User: How can a binder grip a site where exposed strand backbone and greasy side chains lie among charged residues? My target is a Phycisphaerae DNA/pantothenate metabolism flavoprotein C-terminal domain-containing protein.

Target: MTPSTSHEPRILITAGPTLEHLDPVRGILNRSSGKMGLALAKACSERGFPVQVLLGPVESSMQDEFRKHGQVAAYQTSGELEGLLAKFWPKHDLLFMAAAVSDLRPTEISESKLPRSAVSIQLEPVPDLLALLAKEWPSHGIRIGFALECEDQLLSRARKKLESKACHAIAANPLATVGSDAVSGTWITPEGQVALGQLEKSQYAVELLDRSLQLWSDESG

Starting 66-residue minibinder: SEEEELDAKFFSKLGSLISLAAAKNRETGGSQRVTYTEAKVDEVDEEEVPADVGKEIYDFEKGRPV

A model of the two together, with the target as the first chain:
Amino acid sequence: MTPSTSHEPRILITAGPTLEHLDPVRGILNRSSGKMGLALAKACSERGFPVQVLLGPVESSMQDEFRKHGQVAAYQTSGELEGLLAKFWPKHDLLFMAAAVSDLRPTEISESKLPRSAVSIQLEPVPDLLALLAKEWPSHGIRIGFALECEDQLLSRARKKLESKACHAIAANPLATVGSDAVSGTWITPEGQVALGQLEKSQYAVELLDRSLQLWSDESG
Amino acid sequence: SEEEELDAKFFSKLGSLISLAAAKNRETGGSQRVTYTEAKVDEVDEEEVPADVGKEIYDFEKGRPV
């Protein structure tokens, strides 16, 4: 008898950047390729899990890759992502919040093309989407966050994010490994932390999935 | 064209300024104001922008960053 498999979790993944409109012809874009989210989607689909992906503006070849591994609903802005999360999260059980959501967005979008020499832009914080989900659905599912920080502040900042985002775990990666095929991540929960060692990105995604499934099993059983 | 090149240069610099505002937001939290004019804009060291807060200005007509 496997008590951890009373039912299969419905998996939701966010991936890619957000795009915050500035004027009719330009927007503010976080840099993100979506590669971590894709690695997670691949790991999930190869295990036979149905996957829903909420996908930001990434290259079309990357969009095609995501569609091989799950259903895709696209977003552009942080506000659109918030709306999709409100729609999809109550119908899912395990969230990987791997999207690179902007810290800031314009308070107002210019109705006309901004001139070169007269730009003054008021920016406001983007709401913390994981924290919002935890507030709206406090007893629902398992939520996994991601942190990318300088090595000297990685664990302290990731632990603060675990608390402020009210998520069940944070996968923390050092900034120095950006663009590398290998990841030296740390898994952080309220109970402690585990260095996962240096792993290829596909292996790292499998490790994150296994640990997330354990959290799901513990919650369910 | 020359006008398009001037626009691209200006808005690329604006992207750098917004990135620095985001870095400051991580330290202070809250709203930020970014002004880019010829006069008295605080000079920013673009090399000090952490990669994890880097932002670009996206050009909808070209379908790519400026």

Reply: It has to satisfy hydrogen bonds, cover nonpolar surface and accommodate charges together. This design pairs two strands with target strands and lays its first helix alongside. All structures and outcomes here are computed predictions, not measurements. Each variant is built on and compared with the incumbent, the best design so far.

User: Is F11K an improvement over the starting design for binding the target?

Reply: No, it's predicted to be a large step backward. F11, in the binder's first helix, rests against target R26 and L114; with lysine, no reliable pose emerges. Replacing a ring with a positive charge beside arginine probably costs packing and adds repulsion.

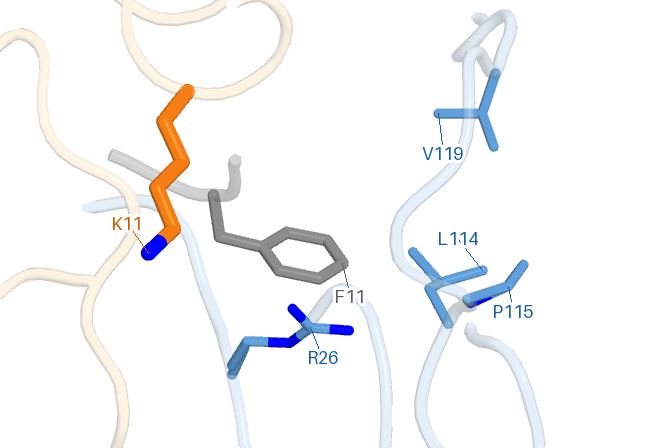
F11K near target R26 and L114, with the old side chain gray, the new orange and target residues blue. Throughout, dashed lines are the polar contacts of just the one model drawn; the discussion ignores those that don't recur across predictions.

User: Would ordering Y58S give me a better binder?

Reply: No, a worse one is predicted. On the binder's second strand, Y58 covers target L19 and L29 and pairs backbones with G27. Serine leaves the placement uncertain, suggesting that this pairing needs support from the ring.

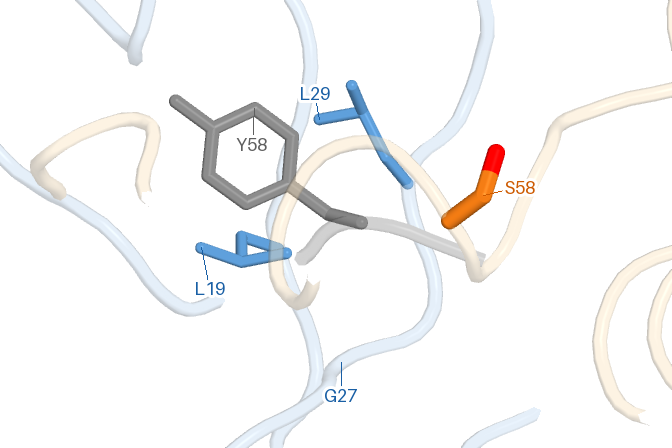
Y58S laid onto the earlier pose, with target L19, G27 and L29.

User: Tell me what S31V does to affinity.

Reply: It leaves predicted affinity about unchanged. The binder's loop serine only grazes the target. Valine packs against target Q122 and E124, but binder R26 loses its salt bridge to target E149, possibly offsetting that gain.

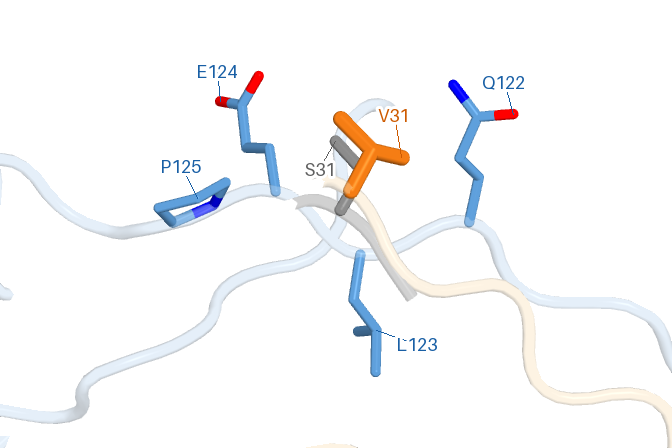
S31V beside target Q122 and E124.

User: Does I57T improve on the incumbent?

Reply: No, it's a predicted step backward. I57, on the binder's second strand, nestles against target L22 and R26, whereas the threonine variant finds no dependable pose. A smaller, polar side chain probably covers that patch poorly.

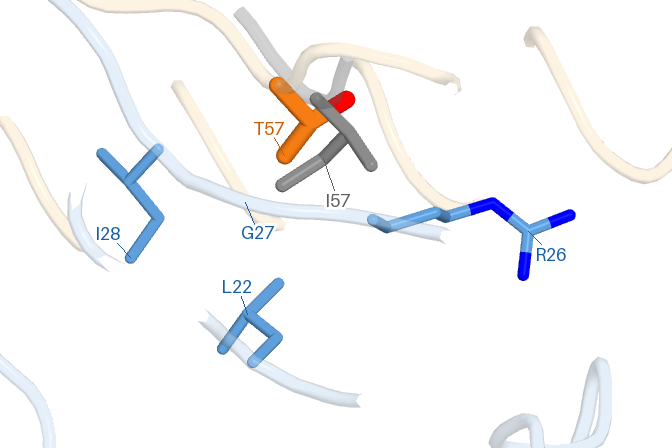
I57T with target L22 and R26.

User: Would T35N get me a better binder?

Reply: No, an equivalent one is expected. T35, on the binder's first strand, skims target V119 and S120. Asparagine adds a hydrogen bond to that serine, perhaps merely replacing one with water.

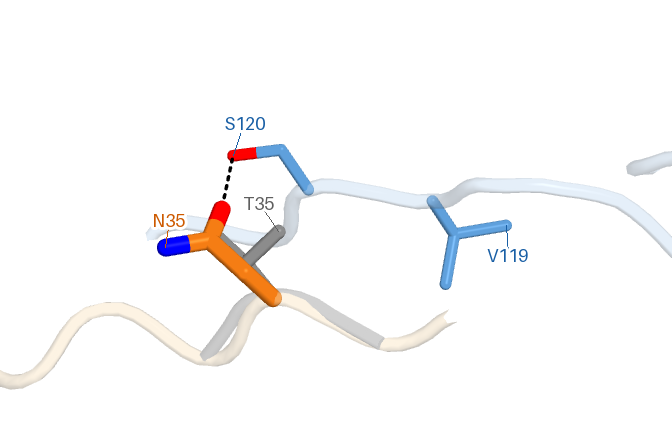
T35N beside target V119 and S120.

User: What does A22V do to affinity?

Reply: Modelled affinity stays about level. Valine turns the binder helix's light touch on target D103 and L104 into packing. Binder R26 switches its salt bridge from target E149 to D103, binder E38 gains one with target R116, and binder D52 leaves target L148. Contacts shift without net benefit.

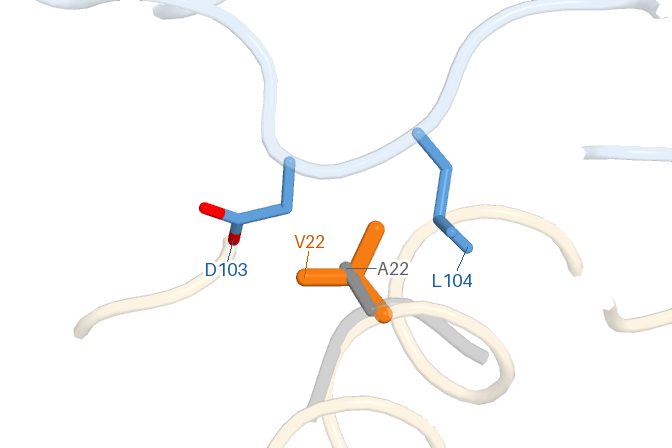
A22V with target D103 and L104.

User: Is D7Y an improvement?

Reply: No, the prediction is a major setback. D7, in the binder's first helix, forms a salt bridge with target R116. Tyrosine removes the charge and adds bulk, either of which could explain why no convincing complex is found.

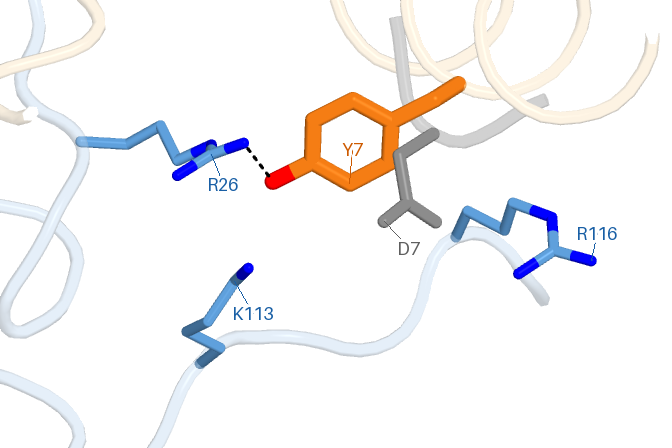
D7Y near target R26, K113 and R116.

User: Would ordering Y36S give me a better binder?

Reply: No, a comparable one is predicted. This first-strand binder position keeps its hydrogen bond to target V119, a backbone interaction that needs no ring. Binder F10 loses contact with that valine, while binder E38 gains a salt bridge to target R116.

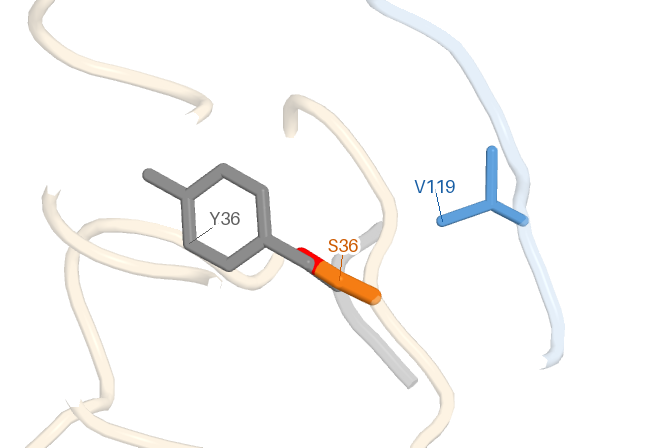
Y36S beside target V119.

User: Tell me how A21K affects affinity.

Reply: It lowers predicted affinity sharply. The binder's helical A21 just brushes target L104 and L123, and with lysine the pose becomes unreliable. A long, charged side chain probably fits badly beside those leucines.

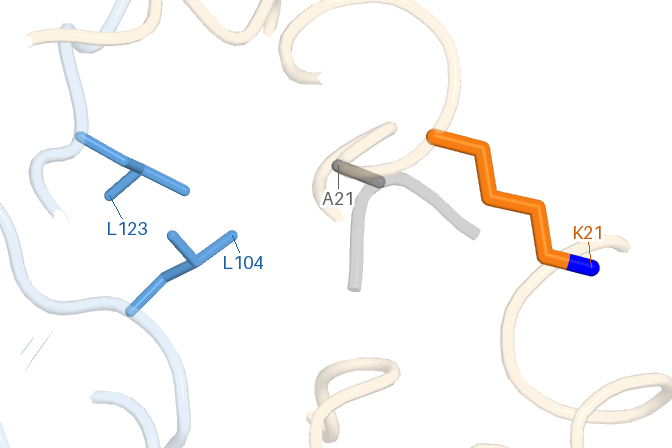
A21K with target L104 and L123.

User: Does R26S in the binder beat the incumbent?

Reply: No, it's a computed step backward. This helical arginine forms a salt bridge with target E149, despite lying near target R157. Serine holds no consistent contact, and binder D52 also slips off target L148. The bridge may outweigh the nearby repulsion.

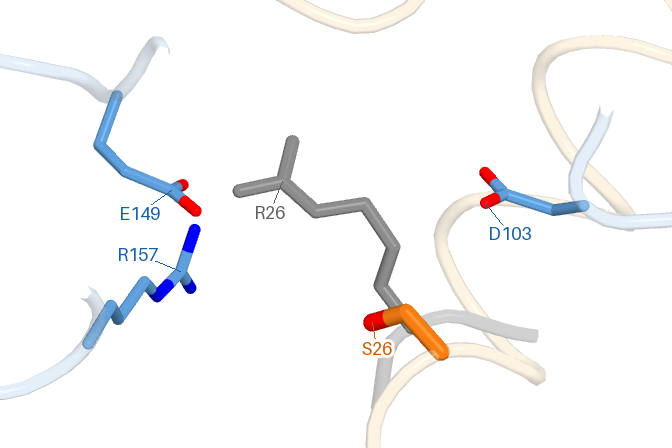
Binder R26S with target D103, E149 and R157.

User: Would V34H be a better binder to order?

Reply: No, it's expected to be worse. V34, on the binder's first strand, pairs backbones with target I121; the histidine variant has no clear docking position. Valine favors strands and may help keep this edge aligned.

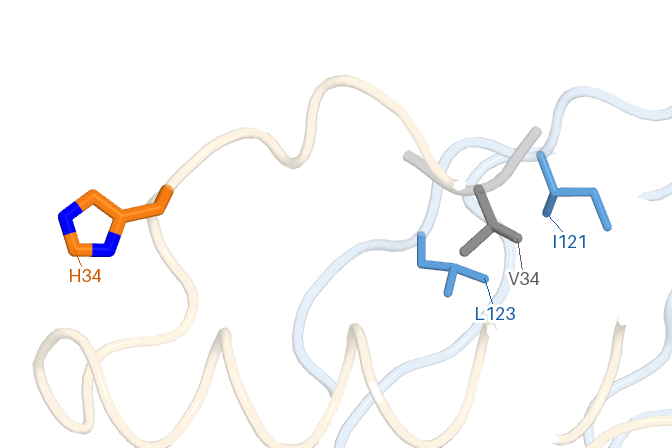
V34H laid onto the earlier pose, with target I121 and L123.

User: What happens to affinity with D7S?

Reply: It drops, by prediction. Serine sits at the fringe of target R26 and R116, without aspartate's salt bridge. Since both substitutions here hurt, the charge probably matters, with tyrosine's bulk adding a further penalty.

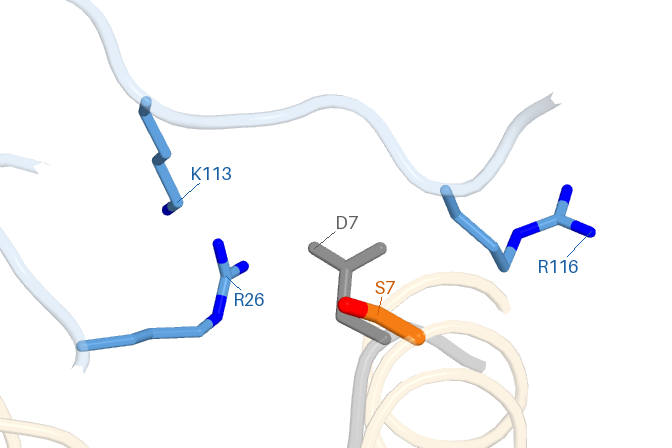
D7S near target R26, K113 and R116.

User: Is G54Q an improvement over the incumbent?

Reply: Yes, a large predicted improvement. G54, in the loop before the binder's second strand, scarcely reaches target L29, N30 and R31. Glutamine lies against that arginine and hydrogen-bonds to it, plausibly because it offers both reach and an amide acceptor. Replacing glycine may also steady the loop. This variant becomes the incumbent.

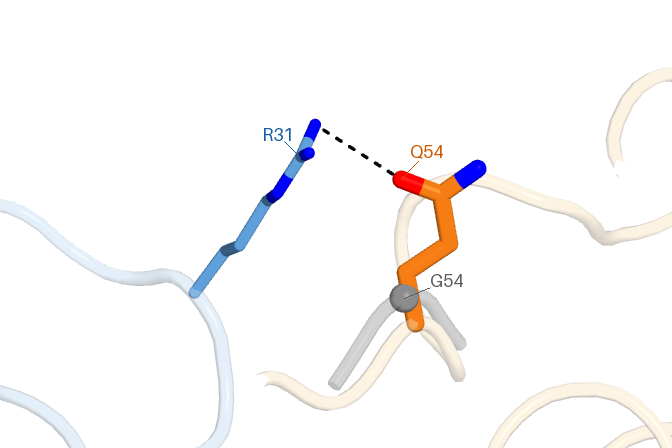
G54Q beside target R31.

User: Would adding Y36L give me a better binder than I have now?

Reply: Yes, a better one is predicted. Leucine retains the backbone bond to target V119. Binder F10 loses contact with target S117, and binder Q54 and K55 lose hydrogen bonds to target R31 and N30, respectively, so the contacts don't explain the gain. G54Q/Y36L is carried forward.

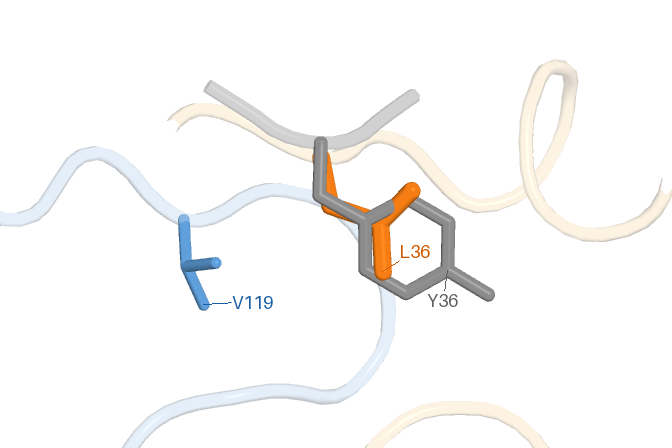
Y36L beside target V119.

User: Tell me what F11W does to affinity.

Reply: It leaves computed affinity roughly unchanged. Tryptophan preserves phenylalanine's packing against target R26 and L114 and also reaches V119. Together with the lysine result, this suggests that an aromatic ring suits the position but extra size adds little. The incumbent stays.

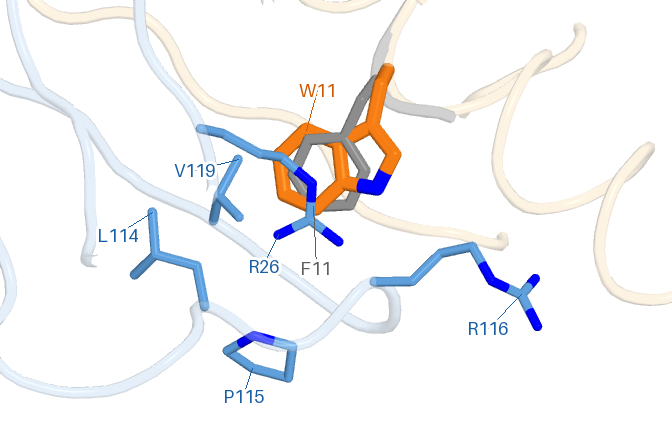
F11W with target R26, L114 and V119.

User: Does T37I improve on the incumbent?

Reply: No, it's a large step backward in the predictions. On the binder's first strand, threonine lightly meets target S117 and A118, whereas isoleucine sits by V119 and S120. Binder V34 gains a backbone bond to target L123, while binder L14 and N25 lose packing on target V119 and L104. The strand appears to slip out of register, disturbing the helix.

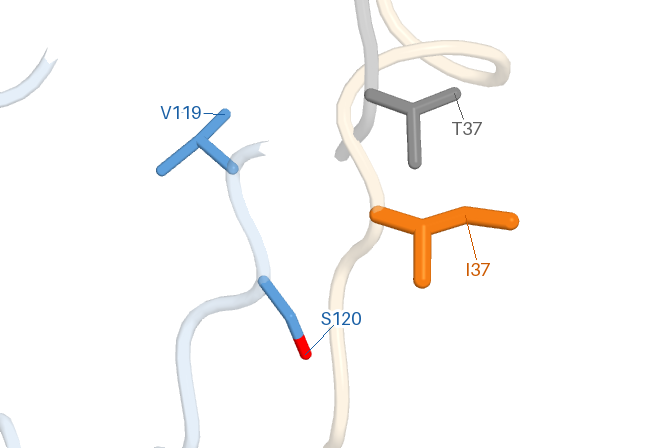
T37I with target V119 and S120, the old binder laid onto the new pose.

User: Which design is best overall?

Reply: G54Q/Y36L, which has a confidently modelled interface and is predicted to bind far better than the start.

Its sequence: SEEEELDAKFFSKLGSLISLAAAKNRETGGSQRVTLTEAKVDEVDEEEVPADVQKEIYDFEKGRPV

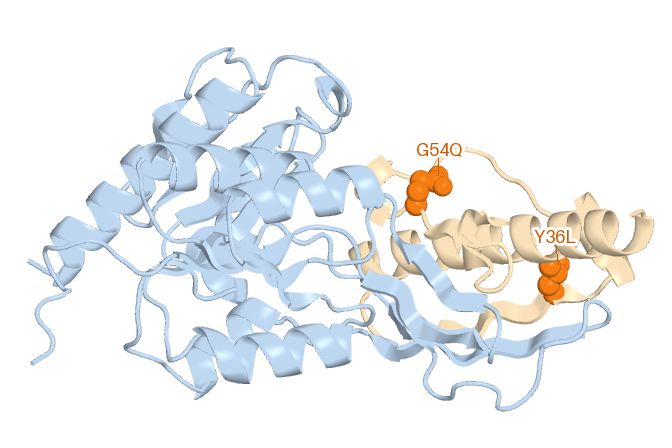
The final complex, target pale blue and binder pale orange, with the G54Q/Y36L side chains as orange spheres.

User: What does this target want from a binder?

Reply: The predictions favor two paired strands supported by a helix. Binder positions 32, 34 and 36 pair with target L123, I121 and V119, with valine preferred to histidine at 34 and leucine the best tried at 36. Binder positions 56, 58 and 60 pair with target L29, G27 and V25, supported by hydrophobic bulk at binder 57 and 58.

They also favor a binder with an acid at 7 for target R116, an aromatic at 11 for target R26 and L114, glutamine at 54 for target R31, and arginine over serine at 26, although its salt bridge is absent from the final model.

In the binder, they argue against lysine at 11 or 21, small polar residues at 57 or 58, and isoleucine at 37. Extra contacts at 22, 31 or 35 bring no clear predicted gain.